# Designing against a mixed aromatic and acidic surface

The target was a mannosyl-glycoprotein endo-beta-N-acetylglucosamidase-like domain-containing protein from a Verrucomicrobiales bacterium. Its binding site posed a mixed chemical problem. Exposed aromatic rings and prolines called for close nonpolar packing, while acidic side chains and open backbone groups called for charge and hydrogen bonding. The binder, an 89-residue helical minibinder, had to satisfy both at once. Every structure and every binding effect described here came from computation, and none was measured.

Target sequence: MHEPDFVYTNSQSFMDAVGHCVDFINFTTPRDKRVPRSIIIAMAGIESGWGTSRFTKEGNNLFGIRTWDPDTPQMKPLDLPNAEFGVKTYPTKCASVQDAINILNTHPAYEKFRIERKRQSELDAWDYNLLAYHISPWSTNEKYSKMIVNTIKSKELP

Starting binder sequence: MSLDSLSKEEFEENLEKTRKYFKSEEAYEEFKRKARAAMEANAEARGGSSTYSLRAIMRFLKENEAKLKKAVKKDALKQVFDWLRPPPR

In the starting model, the binder reached the target through its N-terminal loop, helices 3 and 4, and a C-terminal tail rich in proline. Each mutant below was built on the running best, the most favorable design up to that point.

## Helix 4 beside Thr106 and His107

The first mutant, K78E + D82N, changed two helix 4 residues. The binder's Lys78 had hydrogen-bonded to and packed against the target's Thr106. Asp82 had packed on the target's His107 and Pro108, and its backbone had hydrogen-bonded to His107. As for K78E + D82N, the binder ended up with better predicted binding, and both swaps were carried forward. Glu78 made no steady contact. Asn82 kept its predecessor's contacts, and its side chain added a hydrogen bond to the backbone of Thr106. A neutral amide may suit this spot better than a carboxylate, though the two swaps were not separated.

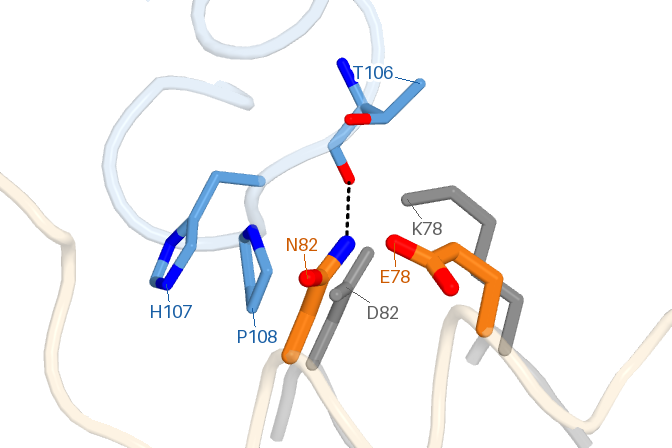
K78E + D82N near the target's Thr106, His107 and Pro108, with old side chains in gray, new ones in orange and target residues in blue. The close-ups each come from a single predicted structure, whose polar contacts are dashed; only those that persist from model to model count as bonds in the text.

## The start of helix 3, facing Trp68

The next mutant was N42H + L54P. Asn42, in helix 2, had no steady target contact, whereas Leu54, at the start of helix 3, packed on the target's Trp68. With N42H + L54P in place, the binder plausibly bound the target better, according to the model, and it became the running best. Pro54 still packed on Trp68, and His42 touched nothing. Nearby, the binder's Leu3 gained packing on the target's Arg66 and Met58 gained packing on Asp69, while Asp4 lost several contacts. Proline is often tolerated in a helix's first turn, and its rigidity may have helped here.

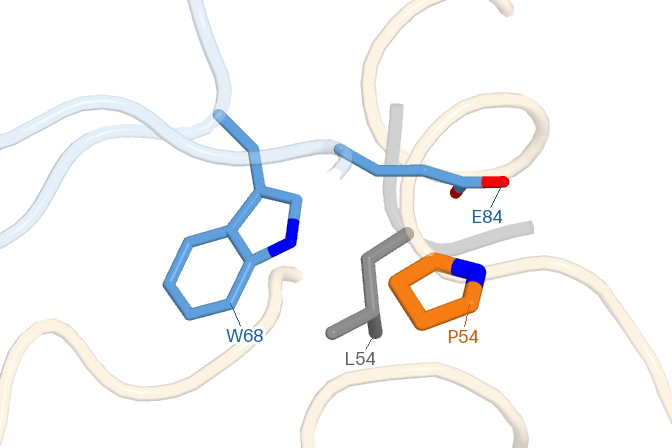
L54P near the target's Trp68 and Glu84.

## Lys62 and the C-terminal prolines

K62N + P88Q altered helix 3 and the tail together. Lys62 had formed salt bridges with the target's Asp69 and Asp71. Pro88 had packed on Ile103 and paired backbone to backbone with Arg66. Set against the running best, K62N + P88Q was predicted to underperform it by a wide margin, and it was dropped. The model could not place this binder reliably, so no new contacts could be read. Asparagine lacks the charge to replace lysine's salt bridges, which may be part of the cause.

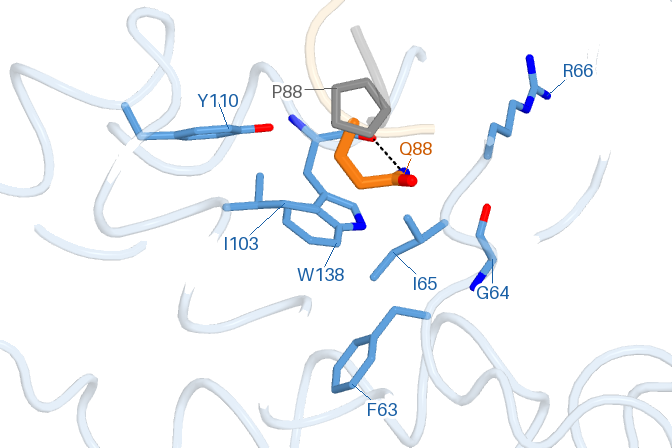
P88Q near the target's Phe63, Gly64, Ile65, Arg66, Ile103, Tyr110 and Trp138.

K62R + P86I kept a positive charge at position 62 and replaced Pro86, a tail residue packed on the target's Trp68. I'd call K62R + P86I a heavy loser in predicted binding, and the running best stood. Its placement was also too uncertain to show contacts. Since arginine preserves the charge, charge alone cannot account for this result; its different size or the loss of Pro86 may matter.

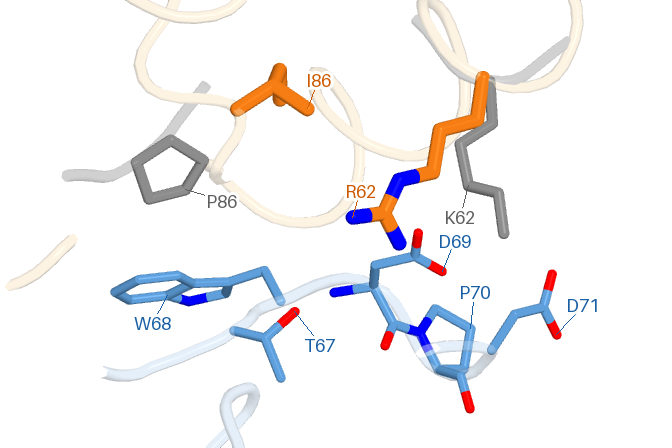
K62R + P86I, laid onto the earlier design's pose, near the target's Thr67, Trp68, Asp69, Pro70 and Asp71.

## Met58 and Trp83

M58F + W83E touched both contacting helices. Met58 had packed on the target's Trp68 and Asp69, and Trp83 on Pro108. Taken on its own, the M58F + W83E variant may well bind less tightly than the running best, by prediction, and it was not kept. Phe58 and Glu83 still packed on the same target residues, and the binder's Asp4, Pro87 and Arg89 each gained a contact. Lys62, however, lost its packing and both its salt bridges. Replacing a large aromatic with a charged side chain beside Pro108 may also have cost something.

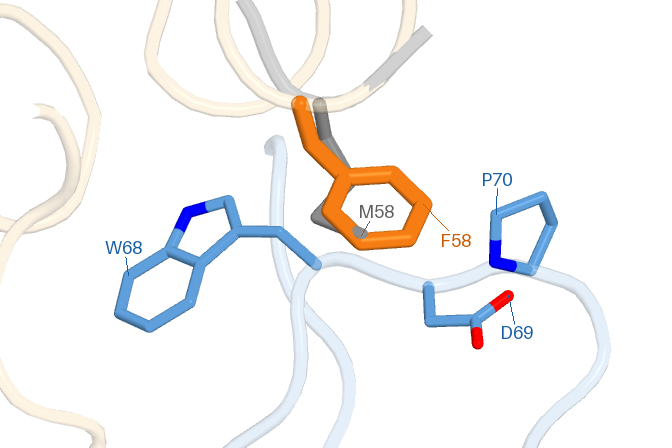
M58F near the target's Trp68, Asp69 and Pro70.

## The C-terminal tail and its neighbors

P87S + P88L changed adjacent tail residues. Pro87 had only grazed the target's Trp68 and His107, while Pro88 held its backbone pairing with Arg66 and its packing on Ile103. In the presence of P87S + P88L, predicted binding appeared greatly diminished, and the running best was retained. No trustworthy pose emerged. Leucine is as nonpolar as proline but more flexible, so lost rigidity may be to blame.

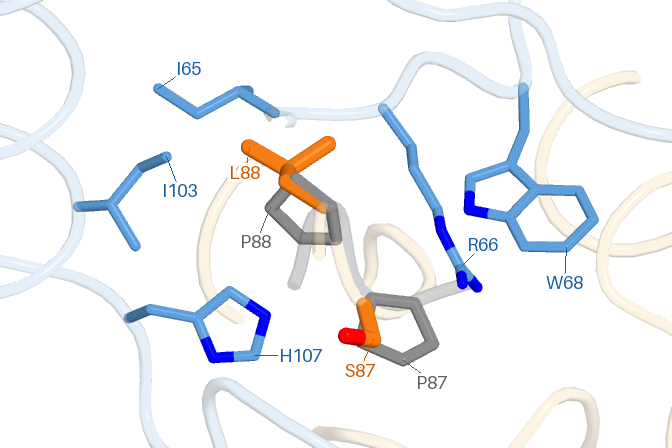
P87S + P88L near the target's Ile65, Arg66, Trp68, Ile103 and His107.

N82F + R89V combined helix 4 with the binder's last residue. Asn82 had packed on the target's His107 and Pro108. Arg89 had formed a salt bridge with Glu47, hydrogen-bonded through its side chain to the backbones of Gly64 and Trp138, and packed on Gly64, Ile65 and Trp138. As for N82F + R89V, the binder ended up with far worse predicted binding, and neither swap was carried forward. Its contacts could not be resolved. Valine cannot supply arginine's charge or hydrogen bonds, a likely contributor.

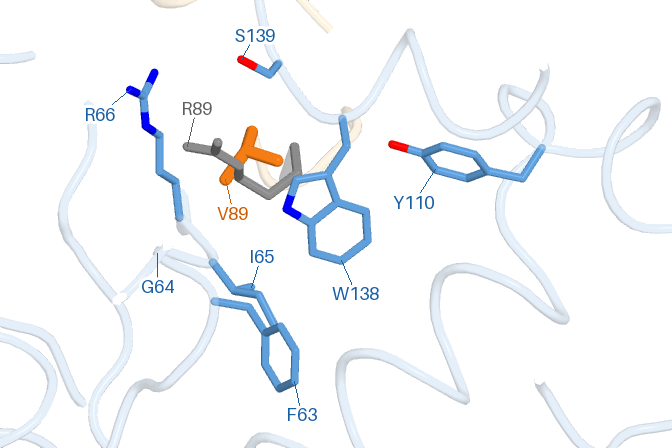
R89V near the target's Phe63, Gly64, Ile65, Arg66, Tyr110, Trp138 and Ser139.

P87R + P88Y returned to the two prolines, whose contacts with the target were unchanged. With P87R + P88Y in place, the binder plausibly bound the target much worse, according to the model, and it was set aside. The pose was again unreliable. Both new side chains are larger and more flexible than proline, and may have fitted the tail's path poorly.

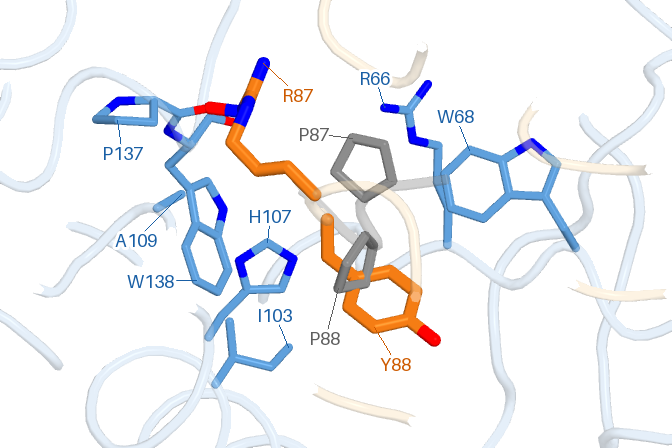
P87R + P88Y near the target's Arg66, Trp68, Ile103, His107, Ala109, Pro137 and Trp138.

R55M + K62N removed two positive charges from helix 3. Arg55 had packed on the target's Glu84 and hydrogen-bonded to its backbone, while Lys62 bridged to Asp69 and Asp71. Set against the running best, R55M + K62N was predicted to fall far short, and the running best stayed in place. No contacts could be assigned with confidence. Losing positive charge opposite an acidic surface offers a plausible reason, but the two swaps cannot be told apart.

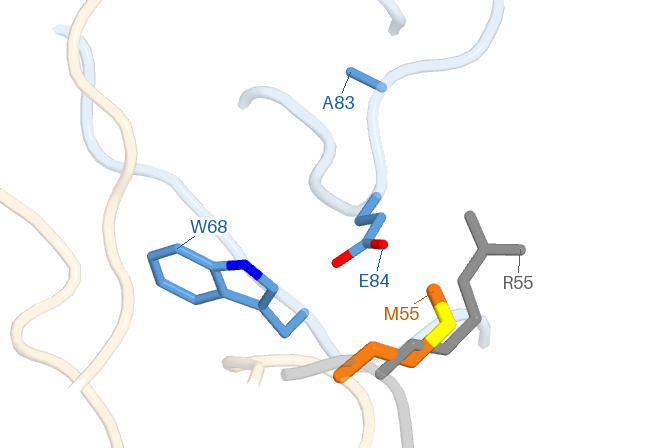
R55M near the target's Trp68, Ala83 and Glu84.

N82Y + R89Y placed tyrosine at both positions, replacing the packing of Asn82 on the target's His107 and Pro108 and the many contacts of Arg89. I'd call N82Y + R89Y a severe loser in predicted binding, and it was discarded. The model gave no dependable arrangement. Tyrosine can hydrogen-bond, but it cannot replace arginine's salt bridge with Glu47.

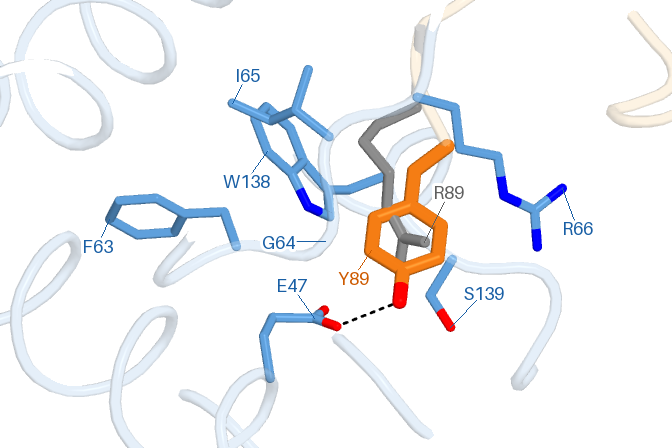
R89Y near the target's Glu47, Phe63, Gly64, Ile65, Arg66, Trp138 and Ser139.

M58Y + W83E revisited the helical pair, with Met58 on the target's Trp68 and Asp69 and Trp83 on Pro108. Taken on its own, the M58Y + W83E variant may well bind less tightly than the running best, by prediction, and it was rejected. Tyr58 kept Trp68 but lost Asp69, while Glu83 still packed on Pro108. The tail shifted slightly, with small gains by Pro87 and Pro88. This time Lys62 kept its contacts, so their loss cannot explain both Met58 mutants; the shared W83E remains a suspect.

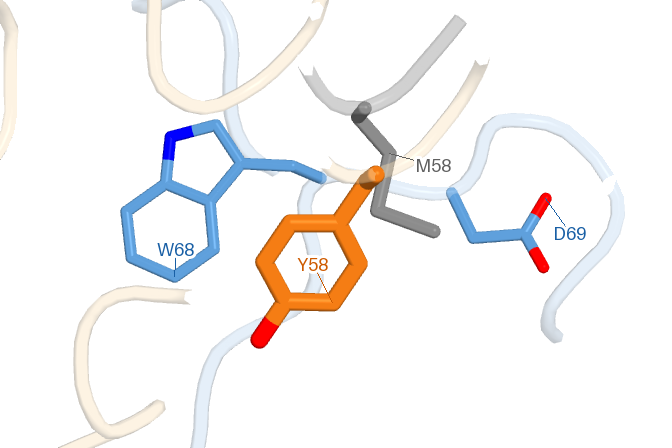
M58Y near the target's Trp68 and Asp69.

P88L + R89S replaced the last two residues, and with them Pro88's packing on the target's Ile103 and Arg89's salt bridge with Glu47. In the presence of P88L + R89S, predicted binding appeared severely diminished, and the running best was unchanged. The binder's position could not be settled. Serine is small and uncharged, so it could not replace arginine's reach or charge.

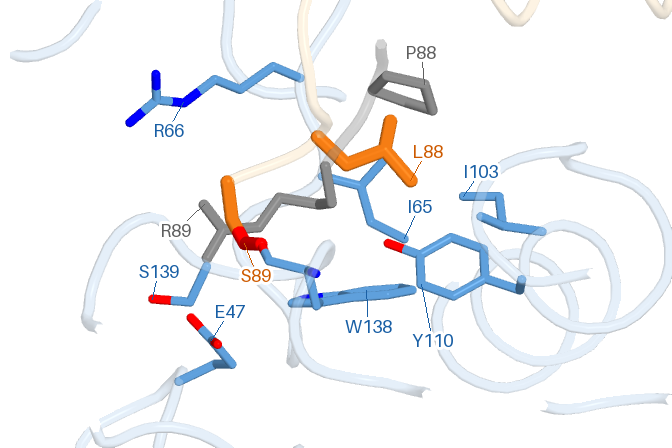
P88L + R89S near the target's Glu47, Ile65, Arg66, Ile103, Tyr110, Trp138 and Ser139.

M39L + N82Y paired a helix 2 residue that had no steady target contact with Asn82, still packed on the target's His107 and Pro108. As for M39L + N82Y, the binder ended up with far worse predicted binding, and it went no further. The interface could not be read. Because M39L exchanged one nonpolar side chain for another, the bulk of Tyr82 is the likelier problem, though this was not isolated.

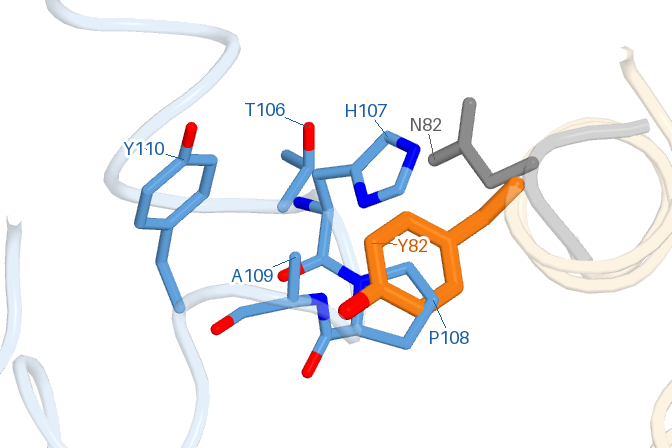
N82Y, laid onto the earlier design's pose, near the target's Thr106, His107, Pro108, Ala109 and Tyr110.

## The loops flanking helix 4

K74P + R85L changed one loop residue on each side of helix 4. Neither Lys74 nor Arg85 had a steady target contact. With K74P + R85L in place, the binder plausibly bound the target much better, according to the model, and it became the running best. Pro74 and Leu85 also made no steady contact. Pro87 gained packing on the target's His107, while Arg89 lost its hydrogen bond to the backbone of Gly64. These small changes do not explain so large a predicted gain.

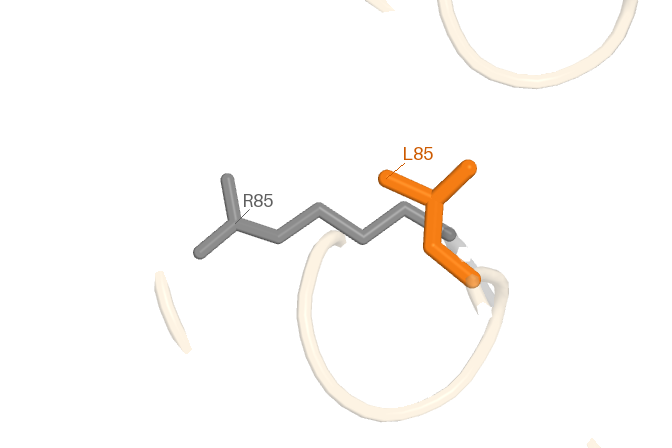
R85L, with no target residue close enough to be drawn.

## Around Trp68 and Arg66

P54R + P88L replaced two prolines, one packed on the target's Trp68 and the other on Ile103. Set against the running best, P54R + P88L was predicted to underperform it heavily, and it was not adopted. No firm pose was available. Both swaps gave up proline's rigidity, which may have contributed, but their effects remain entangled.

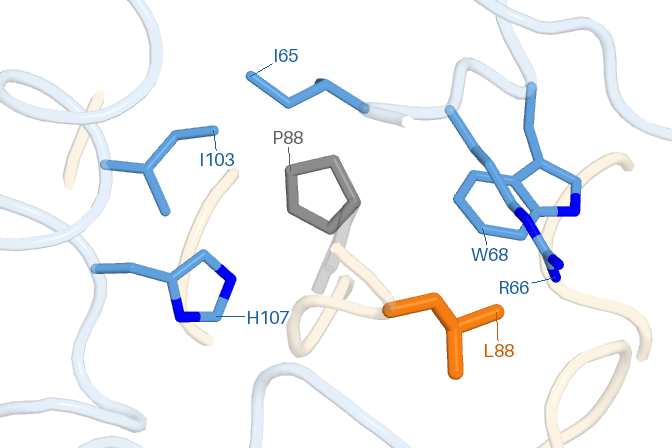
P88L near the target's Ile65, Arg66, Trp68, Ile103 and His107.

L3S + A45R paired the N-terminal loop with helix 2. Leu3 had packed on the target's Arg66, Trp68 and Phe85, and its backbone had hydrogen-bonded to Trp68; Ala45 had touched nothing. I'd call L3S + A45R neutral in predicted binding, and the running best was kept. Neither Ser3 nor Arg45 made a steady contact. Asp4 gained a salt bridge with the target's Arg66, which may have offset the lost packing.

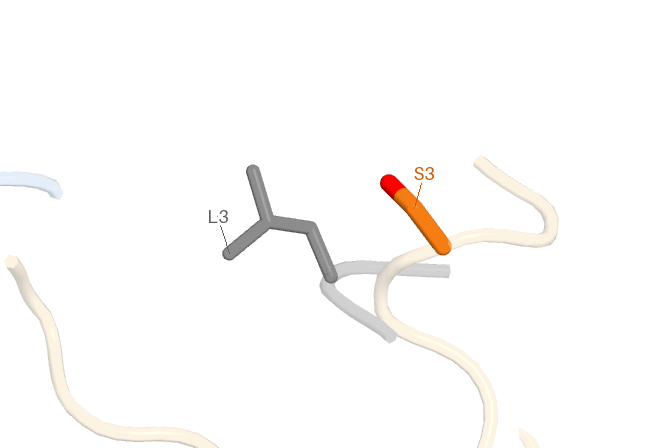
L3S, with the old binder laid onto the new pose and no target residue close enough to be drawn.

N82D + P86Y restored the original aspartate in helix 4 and replaced the proline packed on the target's Trp68. Asn82 had packed on His107 and Pro108, with a backbone hydrogen bond to His107. Taken on its own, the N82D + P86Y variant may well bind far less tightly than the running best, by prediction, and the running best held. Its pose was not dependable. The starting design had tolerated Asp82, so the bulkier Tyr86 may bear more of the blame.

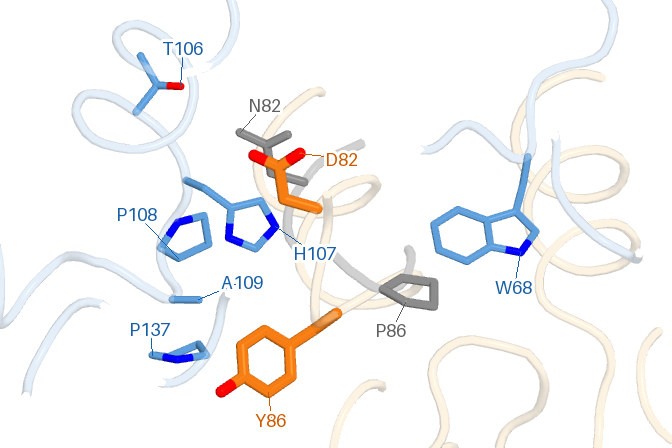
N82D + P86Y near the target's Trp68, Thr106, His107, Pro108, Ala109 and Pro137.

## The overall best design

The K74P + R85L mutant remained the best overall. It also carried K78E, D82N, N42H and L54P, and its predicted binding was far better than that of the starting design.

Final binder sequence: MSLDSLSKEEFEENLEKTRKYFKSEEAYEEFKRKARAAMEAHAEARGGSSTYSPRAIMRFLKENEAKLKKAVKPDALEQVFNWLLPPPR

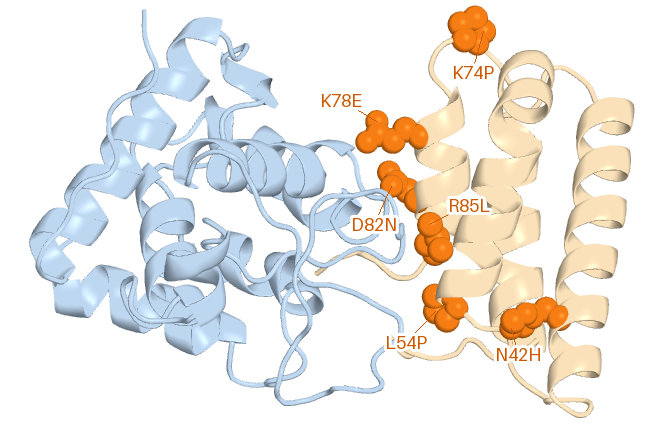
The whole final complex, with the target in pale blue, the binder in pale orange and the side chains that differ from the start as orange spheres.

## What this target wants from a binder

The predictions favored a positively charged anchor at each end of the interface. Arg89 reached the target's Glu47 and nearby backbone, and all three of its replacements, valine, tyrosine and serine, fared far worse, though always alongside another swap. Lys62 faced Asp69 and Asp71. Asparagine lost its charge, and even arginine failed in company with P86I, so lysine is the safer choice. Arg55, beside Glu84, is best kept too, on thinner evidence.

Between these anchors, the predictions favored compact nonpolar contacts. Pro54 and Pro86 packed on Trp68, and Pro88 on Ile103. No replacement tried at Pro86 or Pro88 succeeded, whether polar, greasy or aromatic, which hints that shape and rigidity matter as well as nonpolar character. Met58 and Trp83 also appear worth keeping, since both mutants that changed them were predicted to be worse.

At position 82, beside His107 and Pro108, a small polar side chain was favored. Asparagine entered with a predicted gain, although its side-chain bond to Thr106 was absent from the final model, and phenylalanine and tyrosine accompanied large losses. Leu3 seems more negotiable, provided that something else engages Arg66. Finally, the large predicted gain from K74P + R85L suggests that loops away from the target deserve attention, even when contacts cannot say why.